Substitutions in an antibody Fv against adenovirus E4 ORF4

A tryptophan sits among tyrosines and charged side chains on a helical face of our target, the Early 4 ORF4 protein of human adenovirus C serotype 2. Every structure and binding effect here is a computed, presumably reasonable guess rather than a measurement.

Target sequence: MVLPALPAPPVCDSQNECVGWLGVAYSAVVDVIRAAAHEGVYIEPEARGRLDALREWIYYNYYTERAKRRDRRRRSVCHARTWFCFRKYDYVRRSIWHDTTTNTISVVSAHSVQ

Starting Fv: VH: EVQLVESGAEVKKPGSSVKVSCKASGGTSNAYFLSWVRQAPGQGLEWMGRIFVYFGITRYAQKFQGRVTITADESTSTAYMELSSLRSEDTAVYYCARTRFSEEGVKTEYWGQGTTVTVSS VL: QSALTQPASVSGSLGQSVTISCTGTSSDIGDYDFVSWYQQHPGKAPNLMIYDTNRASGVSNRFSGSKSGNTASLTISGLQAEDEADYYCSSFTDNDEEVFGGGTKLTVL

A model of the two together, with the target as the first chain:
């Protein structure tokens, strides 16, 4: 089975849309971890640390920003904090590689990320 | 299995600073928040701030903004809370606590034993 | 002047039930899904009892949490002497700050 990929973050036009995508990003990270466990894919410690950190950090930002949804008219653009969370997500996303030869998820060099 | 051990009691003079340490053991991941909560004698709990250990990102209570600094040293599994410009009303027990966020809820399950800081002249 | 209001004290007799309330003092508090409850005995660190409506590990089923609107409730049934303690609720403000209620002293008669 092909492991689910972490989707690239979209260009959001509003805070409400950006917060919705935090939920999507969180689910994608959970799905990768879950699918790897189900398929017996070994996640190297550094890659596991990044996925665990991303899962916790994204959910924290999703939870705290979701509670502010009633203010969305006054927040017509994505908050800097939410955009910063997407940058962290994208960095980790681009640094993780599933090597099907060894059936292992590992961290790749930032210079080799395409 | 997670334990949080704080540094010993401190007596400080007004205007000085205090730095309390919190050493974590028993865990294998730094993907968590460490919160600092204080309690003045006979008073309730007061949240001071938190750090997400993995990214080193902090959030401070507005009351302490500018006076509190929370840091973590990944290599020693130790976090620190420094409170400057101490006053007598800063006399309190200072707790560190490990907080996890998930769709099941916010769990602050592990607490240090508390560090008594006394500010007097 | 916590954003979370708790009664200063409640009391109950052995074997009875008590409920401790925790009410948000602003609509911003009521938008958060999670309220946690802590028990604190004199001289001890707080102990997590309830996170949202779930019991923490090792907590007796005599403790239960519920939430409706801006009010969370901790119910302790079958009161025992060791339940005599201070109880705190906590949640988050709209500014991503954690807040504790003022605390409730439970006396077991």
């Amino acid at each position: 089975m092909v492991l689910p990929a972490l989707p690239a973050p979209p260009v959001c036009d509003s805070q409400n849309e950006c917060v919705g995508w935090l939920g999507v990003a969180y689910s994608a990270v959970v799905d990768v971890i879950r699918a790897a466990a189900h398929e017996g894919v070994y996640i190297e410690p550094e890659a596991r640390g990044r996925l665990d950190a991303l899962r916790e950090w994204i959910y924290y930002n999703y939870y705290t920003e979701r509670a502010k949804r009633r203010d969305r008219r006054r927040r017509s653009v994505c908050h800097a904090r939410t955009w910063f969370c997407f940058r962290k997500y994208d960095y980790v996303r681009r640094s993780i590689w599933h090597d099907t030869t060894t059936n292992t998820i590992s961290v790749v060099s930032a210079h080799s990320v395409q | 299995e997670v334990q949080l051990v704080e540094s010993g009691a401190e007596v400080k003079k007004p205007g000085s600073s205090v730095k309390v340490s919190c050493k974590a053991s028993g865990g294998t991941s730094n993907a968590y928040f460490l919160s600092w909560v204080r309690q003045a004698p006979g008073q309730g709990l007061e949240w001071m701030g938190r750090i997400f250990v993995y990214f080193g990102i902090t959030r401070y209570a507005q009351k302490f903004q500018g006076r509190v600094t929370i840091t973590a040293d990944e290599s020693t599994s130790t976090a620190y809370m420094e409170l400057s410009s101490l006053r007598s009303e800063d006399t309190a027990v200072y707790y560190c606590a490990r907080t996890r966020f998930s769709e099941e809820g916010v769990k602050t399950e592990y607490w240090g034993q508390g560090t008594t800081v006394t500010v007097s002249s | 002047q916590s954003a979370l209001t708790q009664p200063a004290s409640v009391s109950g007799s052995l074997g009875q039930s008590v409920t401790i309330s925790c009410t948000g003092t602003s609509s911003d508090i009521g938008d958060y899904d999670f309220v946690s409850w802590y028990q604190q005995h004199p001289g001890k660190a707080p102990n997590l009892m309830i996170y949202d409506t779930n019991r923490a590990s090792g907590v007796s089923n005599r403790f239960s949490g519920s939430k409706s609107g801006n009010t969370a409730s901790l119910t302790i049934s079958g009161l025992q002497a060791e339940d005599e303690a201070d109880y705190y609720c906590s949640s988050f403000t709209d500014n991503d700050e954690e807040v504790f209620g003022g605390g409730t002293k439970l006396t077991v008669l």

Numbering is sequential along each chain. At the start, the heavy chain covers target Ala53, Glu56, Trp57 and Tyr60, while the light chain lies around target Tyr63, Arg66 and Ala67.

1. What do light-chain Y32Q and D33K, both in CDR-L1, do? Prediction: computed binding goes up, and this variant becomes the current lead. Position 32 loosens its hold on target Tyr63 and Ala67, and position 33 trades a salt bridge to target Arg66 for contact with Ala67. Light-chain Phe34 gains target Tyr59, but the contacts do not clearly explain the improvement.

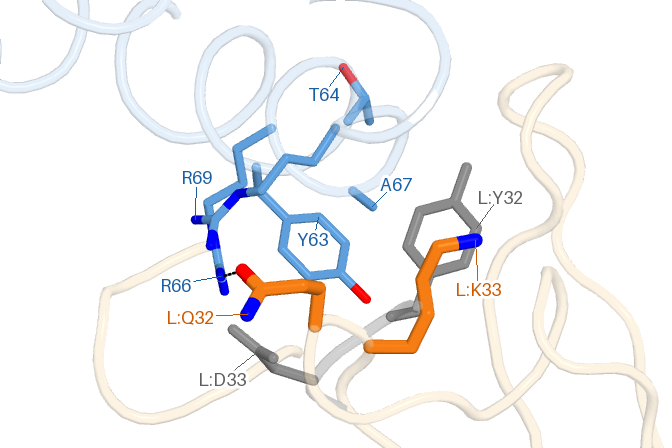
Light-chain Y32Q and D33K, old side chains gray and new ones orange, with target Tyr63, Arg66 and Ala67 in blue. Each close-up shows one of several predicted models, with close polar atoms joined by dashes; the description keeps to bonds found in a majority of the models.

2. How about heavy-chain I57L in CDR-H2 with S102G in CDR-H3? Prediction: computed binding goes down. Isoleucine touches target Trp57 and Phe84, whereas leucine keeps only Trp57. Position 102 grazes target Tyr59 either way. Altered branching or a floppier loop could be responsible.

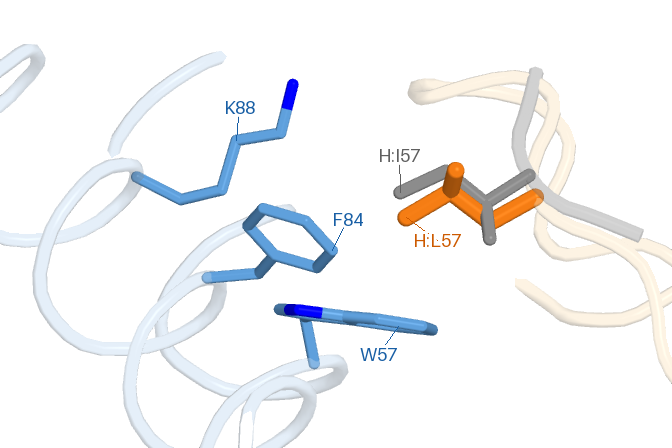
Heavy-chain I57L with target Trp57 and Phe84.

3. What follows from heavy-chain S29I in CDR-H1 and light-chain F34Q in CDR-L1? Prediction: computed binding drops. Glutamine keeps the backbone hydrogen bond to target Tyr63 but loses the ring's packing against target Tyr59 and Tyr63, a plausible cost. Isoleucine also gives up serine's faint contact with target Asp52.

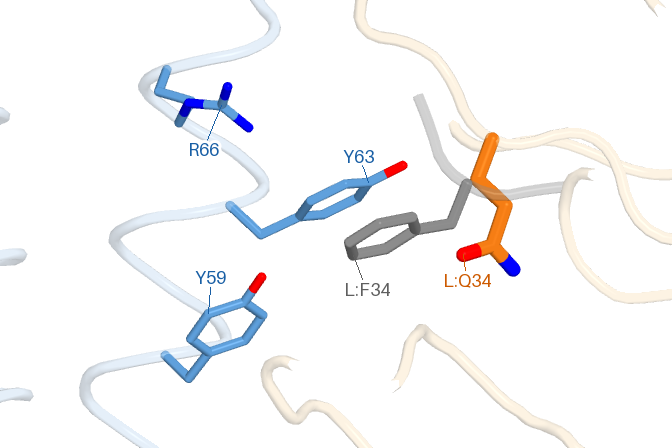
Light-chain F34Q with target Tyr59 and Tyr63.

4. What if heavy-chain F55N in CDR-H2 accompanies light-chain D94S in CDR-L3? Prediction: computed binding goes down. Phenylalanine rests against target Trp57 and Lys88, while the small, polar asparagine hardly reaches Trp57, and neighbouring heavy-chain contacts fall away. Light-chain position 94 stays marginal, near target Lys68.

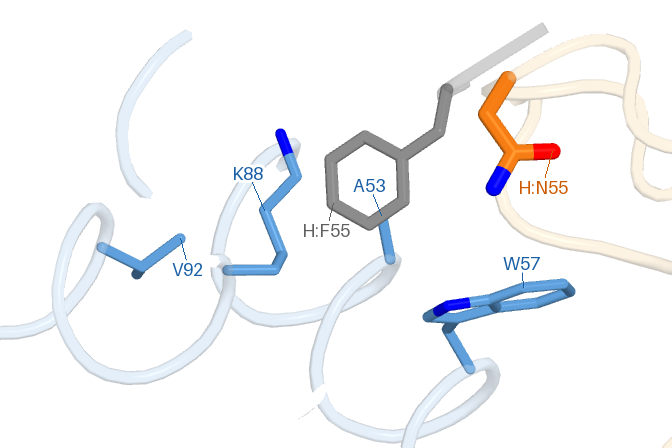
Heavy-chain F55N with target Trp57 and Lys88.

5. Where do heavy-chain Y54N in CDR-H2 and S102L take us? Prediction: computed binding holds about level, and the lead stays. Asparagine keeps target Ala53 but loses tyrosine's contacts with Gly49 and Arg50. Leucine, like serine, only brushes target Tyr59. The ring at 54 seems dispensable in this pairing.

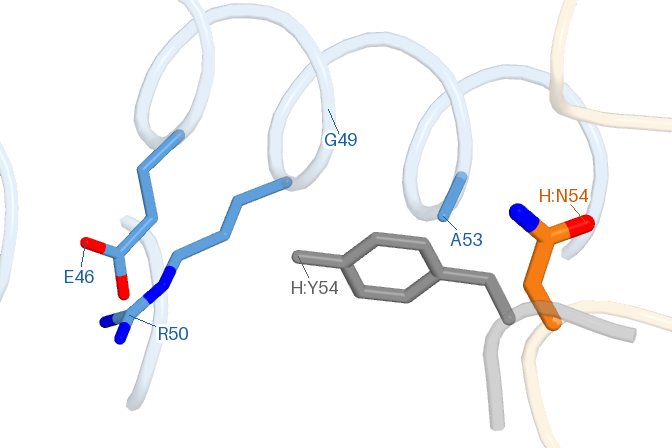
Heavy-chain Y54N with target Gly49, Arg50 and Ala53.

6. And heavy-chain F55Y with light-chain D94S? Prediction: computed binding goes up, and both substitutions are carried forward. Tyrosine retains target Trp57 and Lys88 and adds Ala53, while serine scarcely meets target Lys68. Variant 4 differs only at heavy-chain 55, so tyrosine is favored over asparagine, probably because its ring covers the tryptophan and the lysine's hydrocarbon stem.

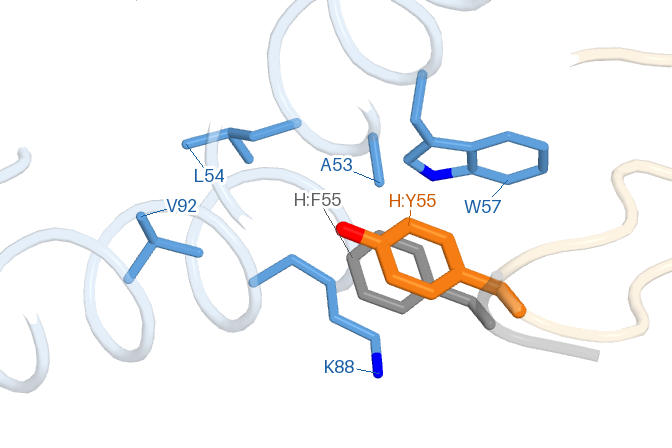
Heavy-chain F55Y with target Ala53, Trp57 and Lys88.

7. What happens with heavy-chain Y54D and, in CDR-H3, R100H? Prediction: computed binding falls. Histidine replaces arginine's salt bridge to target Glu56 with a hydrogen bond, and aspartate loses tyrosine's contact with target Gly49. Both make the binder more negative beside acidic target residues, so either may contribute.

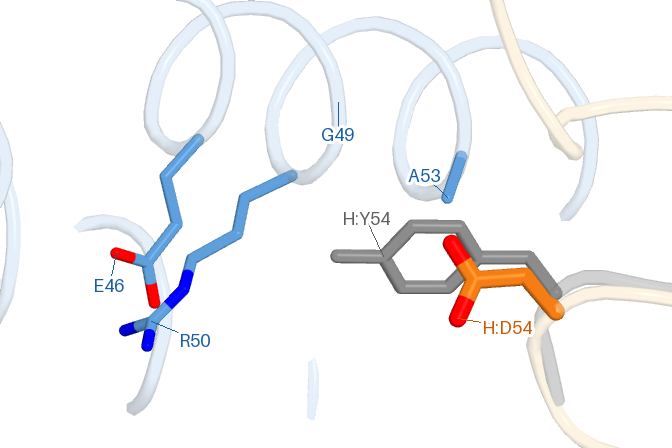
Heavy-chain Y54D with target Glu46, Gly49 and Ala53.

8. What if light-chain Q32Y and K33D restore the starting CDR-L1? Prediction: computed binding is about unchanged, so the lead keeps glutamine and lysine. Tyrosine again meets target Tyr63 and Ala67, and aspartate regains its bridge to target Arg66, but heavy-chain Arg50 lets go of target Tyr60. The advantage in variant 1 may depend on the surrounding sequence.

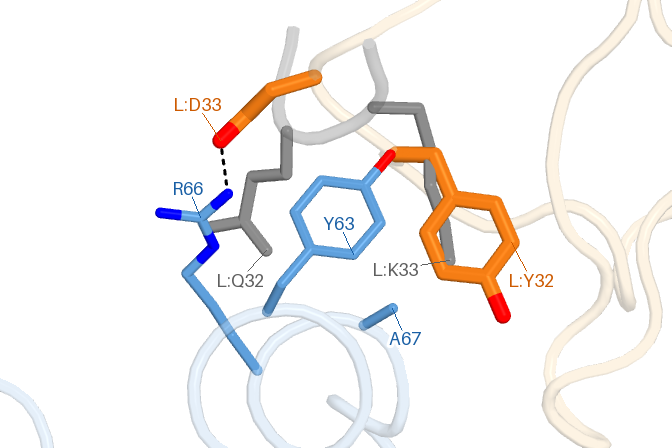
Light-chain Q32Y and K33D with target Tyr63, Arg66 and Ala67.

9. How does heavy-chain Y55N fare alongside light-chain Q32Y? Prediction: computed binding goes down sharply. Asparagine loses target Ala53 and Lys88 and merely skims Trp57. The light-chain tyrosine keeps the backbone hydrogen bond to target Arg66 and adds packing there, making the missing heavy-chain ring the likelier cause.

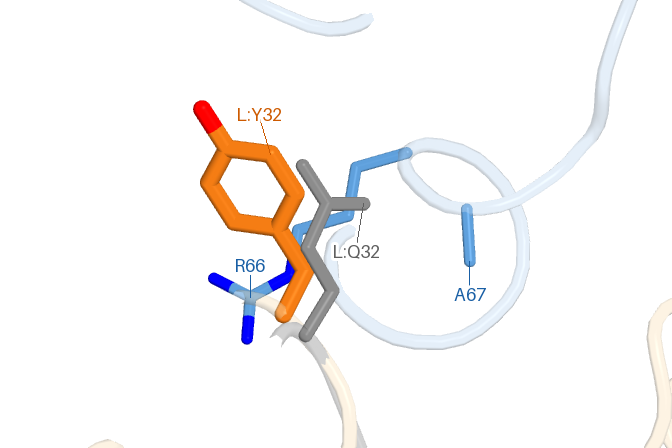
Light-chain Q32Y with target Arg66 and Ala67.

10. What about heavy-chain Y55Q, again with light-chain Q32Y? Prediction: computed binding drops steeply. The Fv cannot be placed reliably, so its new contacts are unknown. Glutamine is longer than asparagine, but presumably still cannot replace an aromatic face against target Trp57.

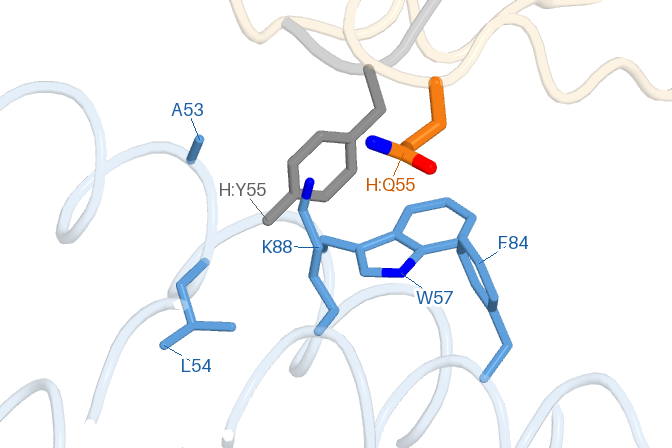
Heavy-chain Y55Q with target Ala53, Trp57 and Lys88.

11. What comes of heavy-chain I57K and, in CDR-H3, T99Y? Prediction: computed binding hardly moves, and neither is kept. Lysine touches target Trp57 and Phe84 as isoleucine does, probably through its methylene groups. Threonine at 99 only grazes target Glu56, and tyrosine finds no lasting partner.

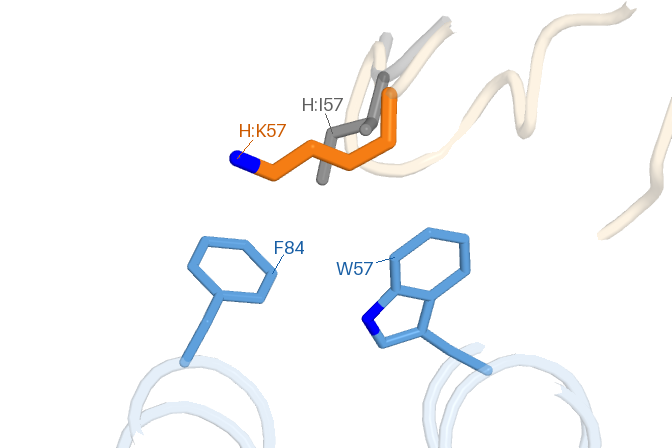
Heavy-chain I57K with target Trp57 and Phe84.

12. What do two new charges, heavy-chain S29R and light-chain Q32E, bring? Prediction: computed binding stays roughly level, leaving the lead in place. Arginine turns a faint contact with target Asp52 into a salt bridge, and glutamate adds bridges to target Arg66 and Arg70. The cost of shedding water, plus repulsion between the new arginine and target Arg48, may cancel the benefit.

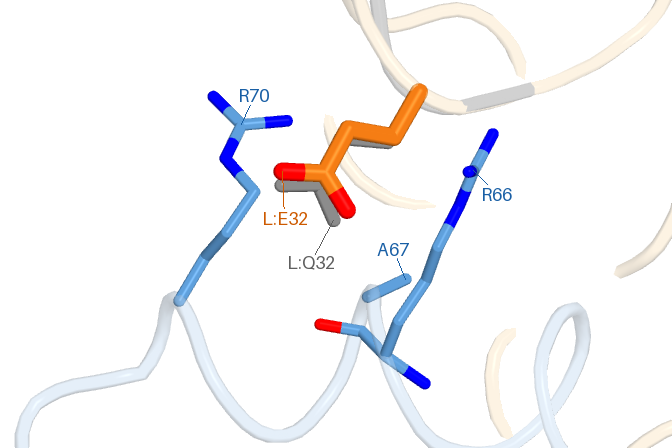
Light-chain Q32E with target Arg66 and Arg70.

13. How do heavy-chain Y55E and light-chain S94I compare with the current lead? Prediction: computed binding goes down. Glutamate forms a salt bridge with target Lys88 but abandons Ala53 and Trp57. Isoleucine engages target Lys68 more closely than serine does. These gains apparently cannot repay the lost aromatic packing.

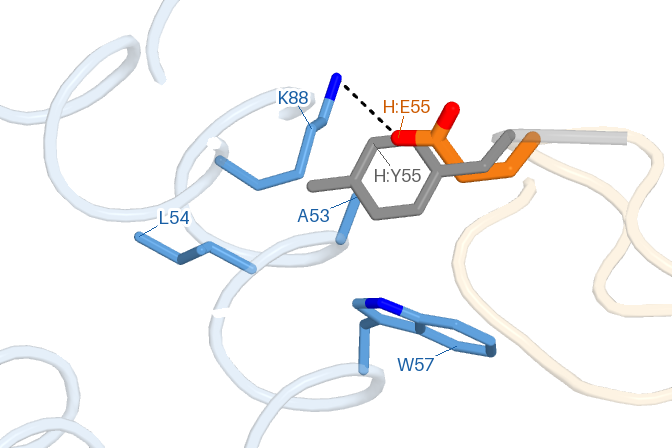
Heavy-chain Y55E with target Trp57 and Lys88.

14. What about light-chain F92L and T93N in CDR-L3? Prediction: computed binding goes up, giving a new lead. Leucine only brushes target Tyr63 and Thr64, where phenylalanine leans on Tyr63, and position 93 has no stable contact before or after. The effect may be indirect: heavy-chain Phe101 gains target Tyr59, and light-chain Asp96 bridges to target Lys68, although other contacts are lost.

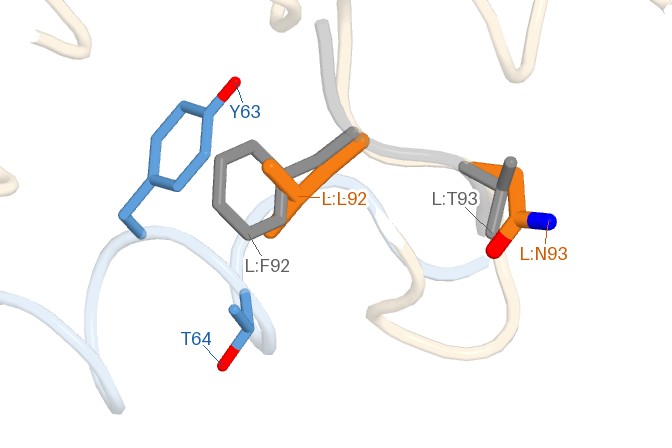
Light-chain F92L and T93N with target Tyr63 and Thr64.

15. What if heavy-chain A31Y in CDR-H1 comes with Y55S? Prediction: computed binding goes far down, and no trustworthy arrangement emerges. Tyrosine may crowd the spot where alanine meets target Asp52 and Ala53, while serine removes the ring beside target Trp57. The two effects cannot be separated.

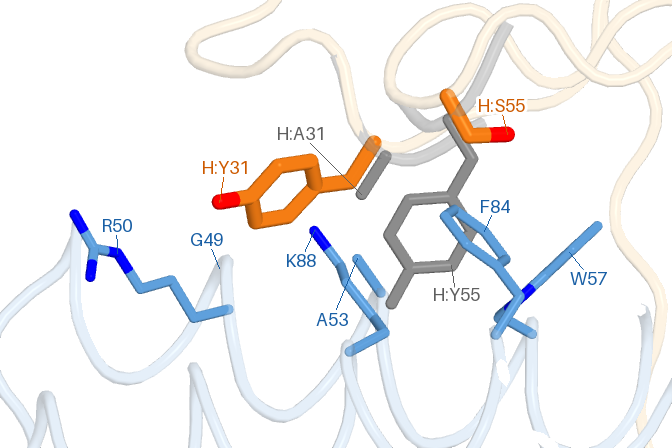
Heavy-chain A31Y and Y55S, the old binder overlaid on the new pose, with target Ala53 and Trp57.

16. How do heavy-chain Y54Q and Y55W fare? Prediction: computed binding declines. Tryptophan keeps tyrosine's partners and adds target Phe84, and glutamine swaps packing on target Gly49 for a hydrogen bond to its backbone. However, heavy-chain Phe101 loses target Tyr59 and Tyr63, suggesting that a local gain unsettles CDR-H3.

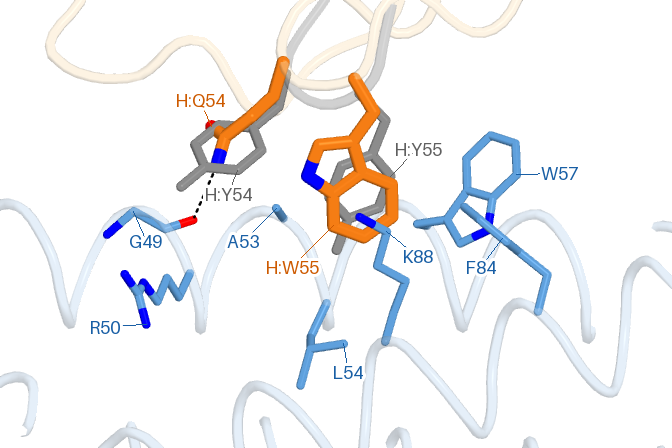
Heavy-chain Y54Q and Y55W with target Gly49, Trp57 and Phe84.

17. What do heavy-chain F52R and Y55D, both in CDR-H2, do? Prediction: computed binding plunges, and the complex is too uncertain to read. In the lead, both rings lie against target Ala53 and Trp57. Charged replacements probably suit that nonpolar patch poorly.

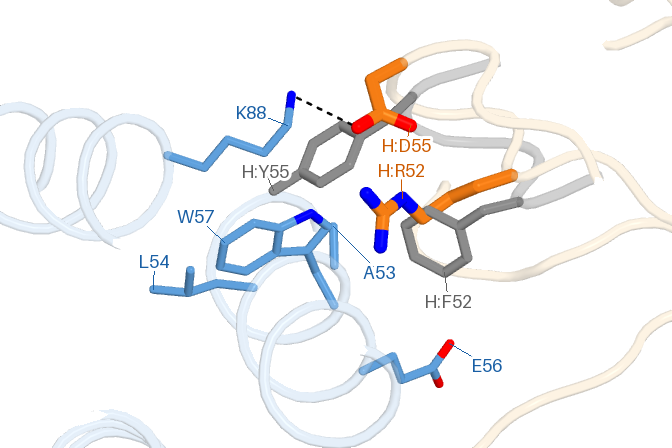
Heavy-chain F52R and Y55D with target Ala53, Glu56 and Trp57.

18. And heavy-chain A31V with Y55F? Prediction: computed binding goes down. Valine keeps alanine's contacts with target Asp52 and Ala53, while phenylalanine holds target Trp57 and Lys88 but loses Ala53. CDR-H3 also sheds contacts with target Tyr59 and Tyr63. Either the added bulk or the missing hydroxyl could be responsible.

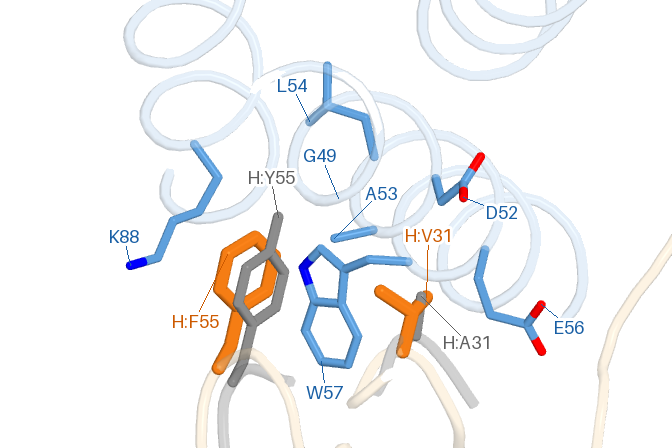
Heavy-chain A31V and Y55F with target Asp52, Ala53 and Trp57.

The best design is variant 14, with predicted binding far above the start. It carries heavy-chain F55Y and light-chain Y32Q, D33K, F92L, T93N and D94S.

Final Fv: VH: EVQLVESGAEVKKPGSSVKVSCKASGGTSNAYFLSWVRQAPGQGLEWMGRIFVYYGITRYAQKFQGRVTITADESTSTAYMELSSLRSEDTAVYYCARTRFSEEGVKTEYWGQGTTVTVSS VL: QSALTQPASVSGSLGQSVTISCTGTSSDIGDQKFVSWYQQHPGKAPNLMIYDTNRASGVSNRFSGSKSGNTASLTISGLQAEDEADYYCSSLNSNDEEVFGGGTKLTVL

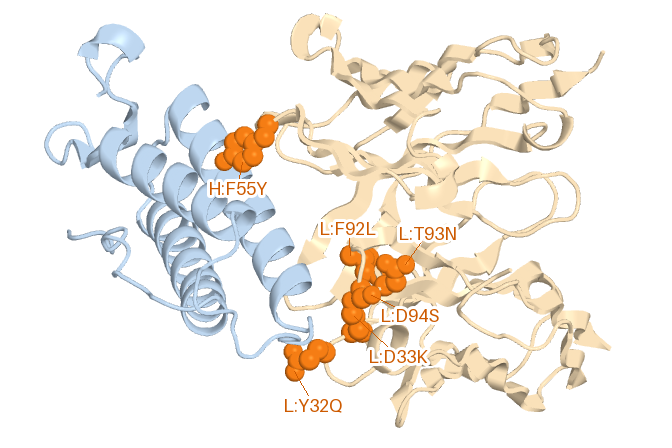
The final complex, target pale blue and binder pale orange, with side chains that differ from the start as orange spheres.

So what does this target want? The predictions favor aromatic cover around target Trp57, supplied by heavy-chain Phe33, Phe52 and Tyr55, with isoleucine or lysine at heavy-chain 57 reaching target Phe84. They also favor keeping heavy-chain Ala31 small, heavy-chain Arg100 paired with target Glu56, and the rings of heavy-chain Phe101 and light-chain Phe34 against the target's tyrosines. Light-chain Asp96 supplies salt bridges to target Lys68 and Arg81, while light-chain position 32 accepts varied chemistry.

The clearest thing to avoid is a small, amide or charged side chain at heavy-chain 55: every such variant lowers computed binding. Extra salt bridges or a larger ring bring no assured predicted gain. Because the substitutions come in pairs, most preferences at single positions remain inferences.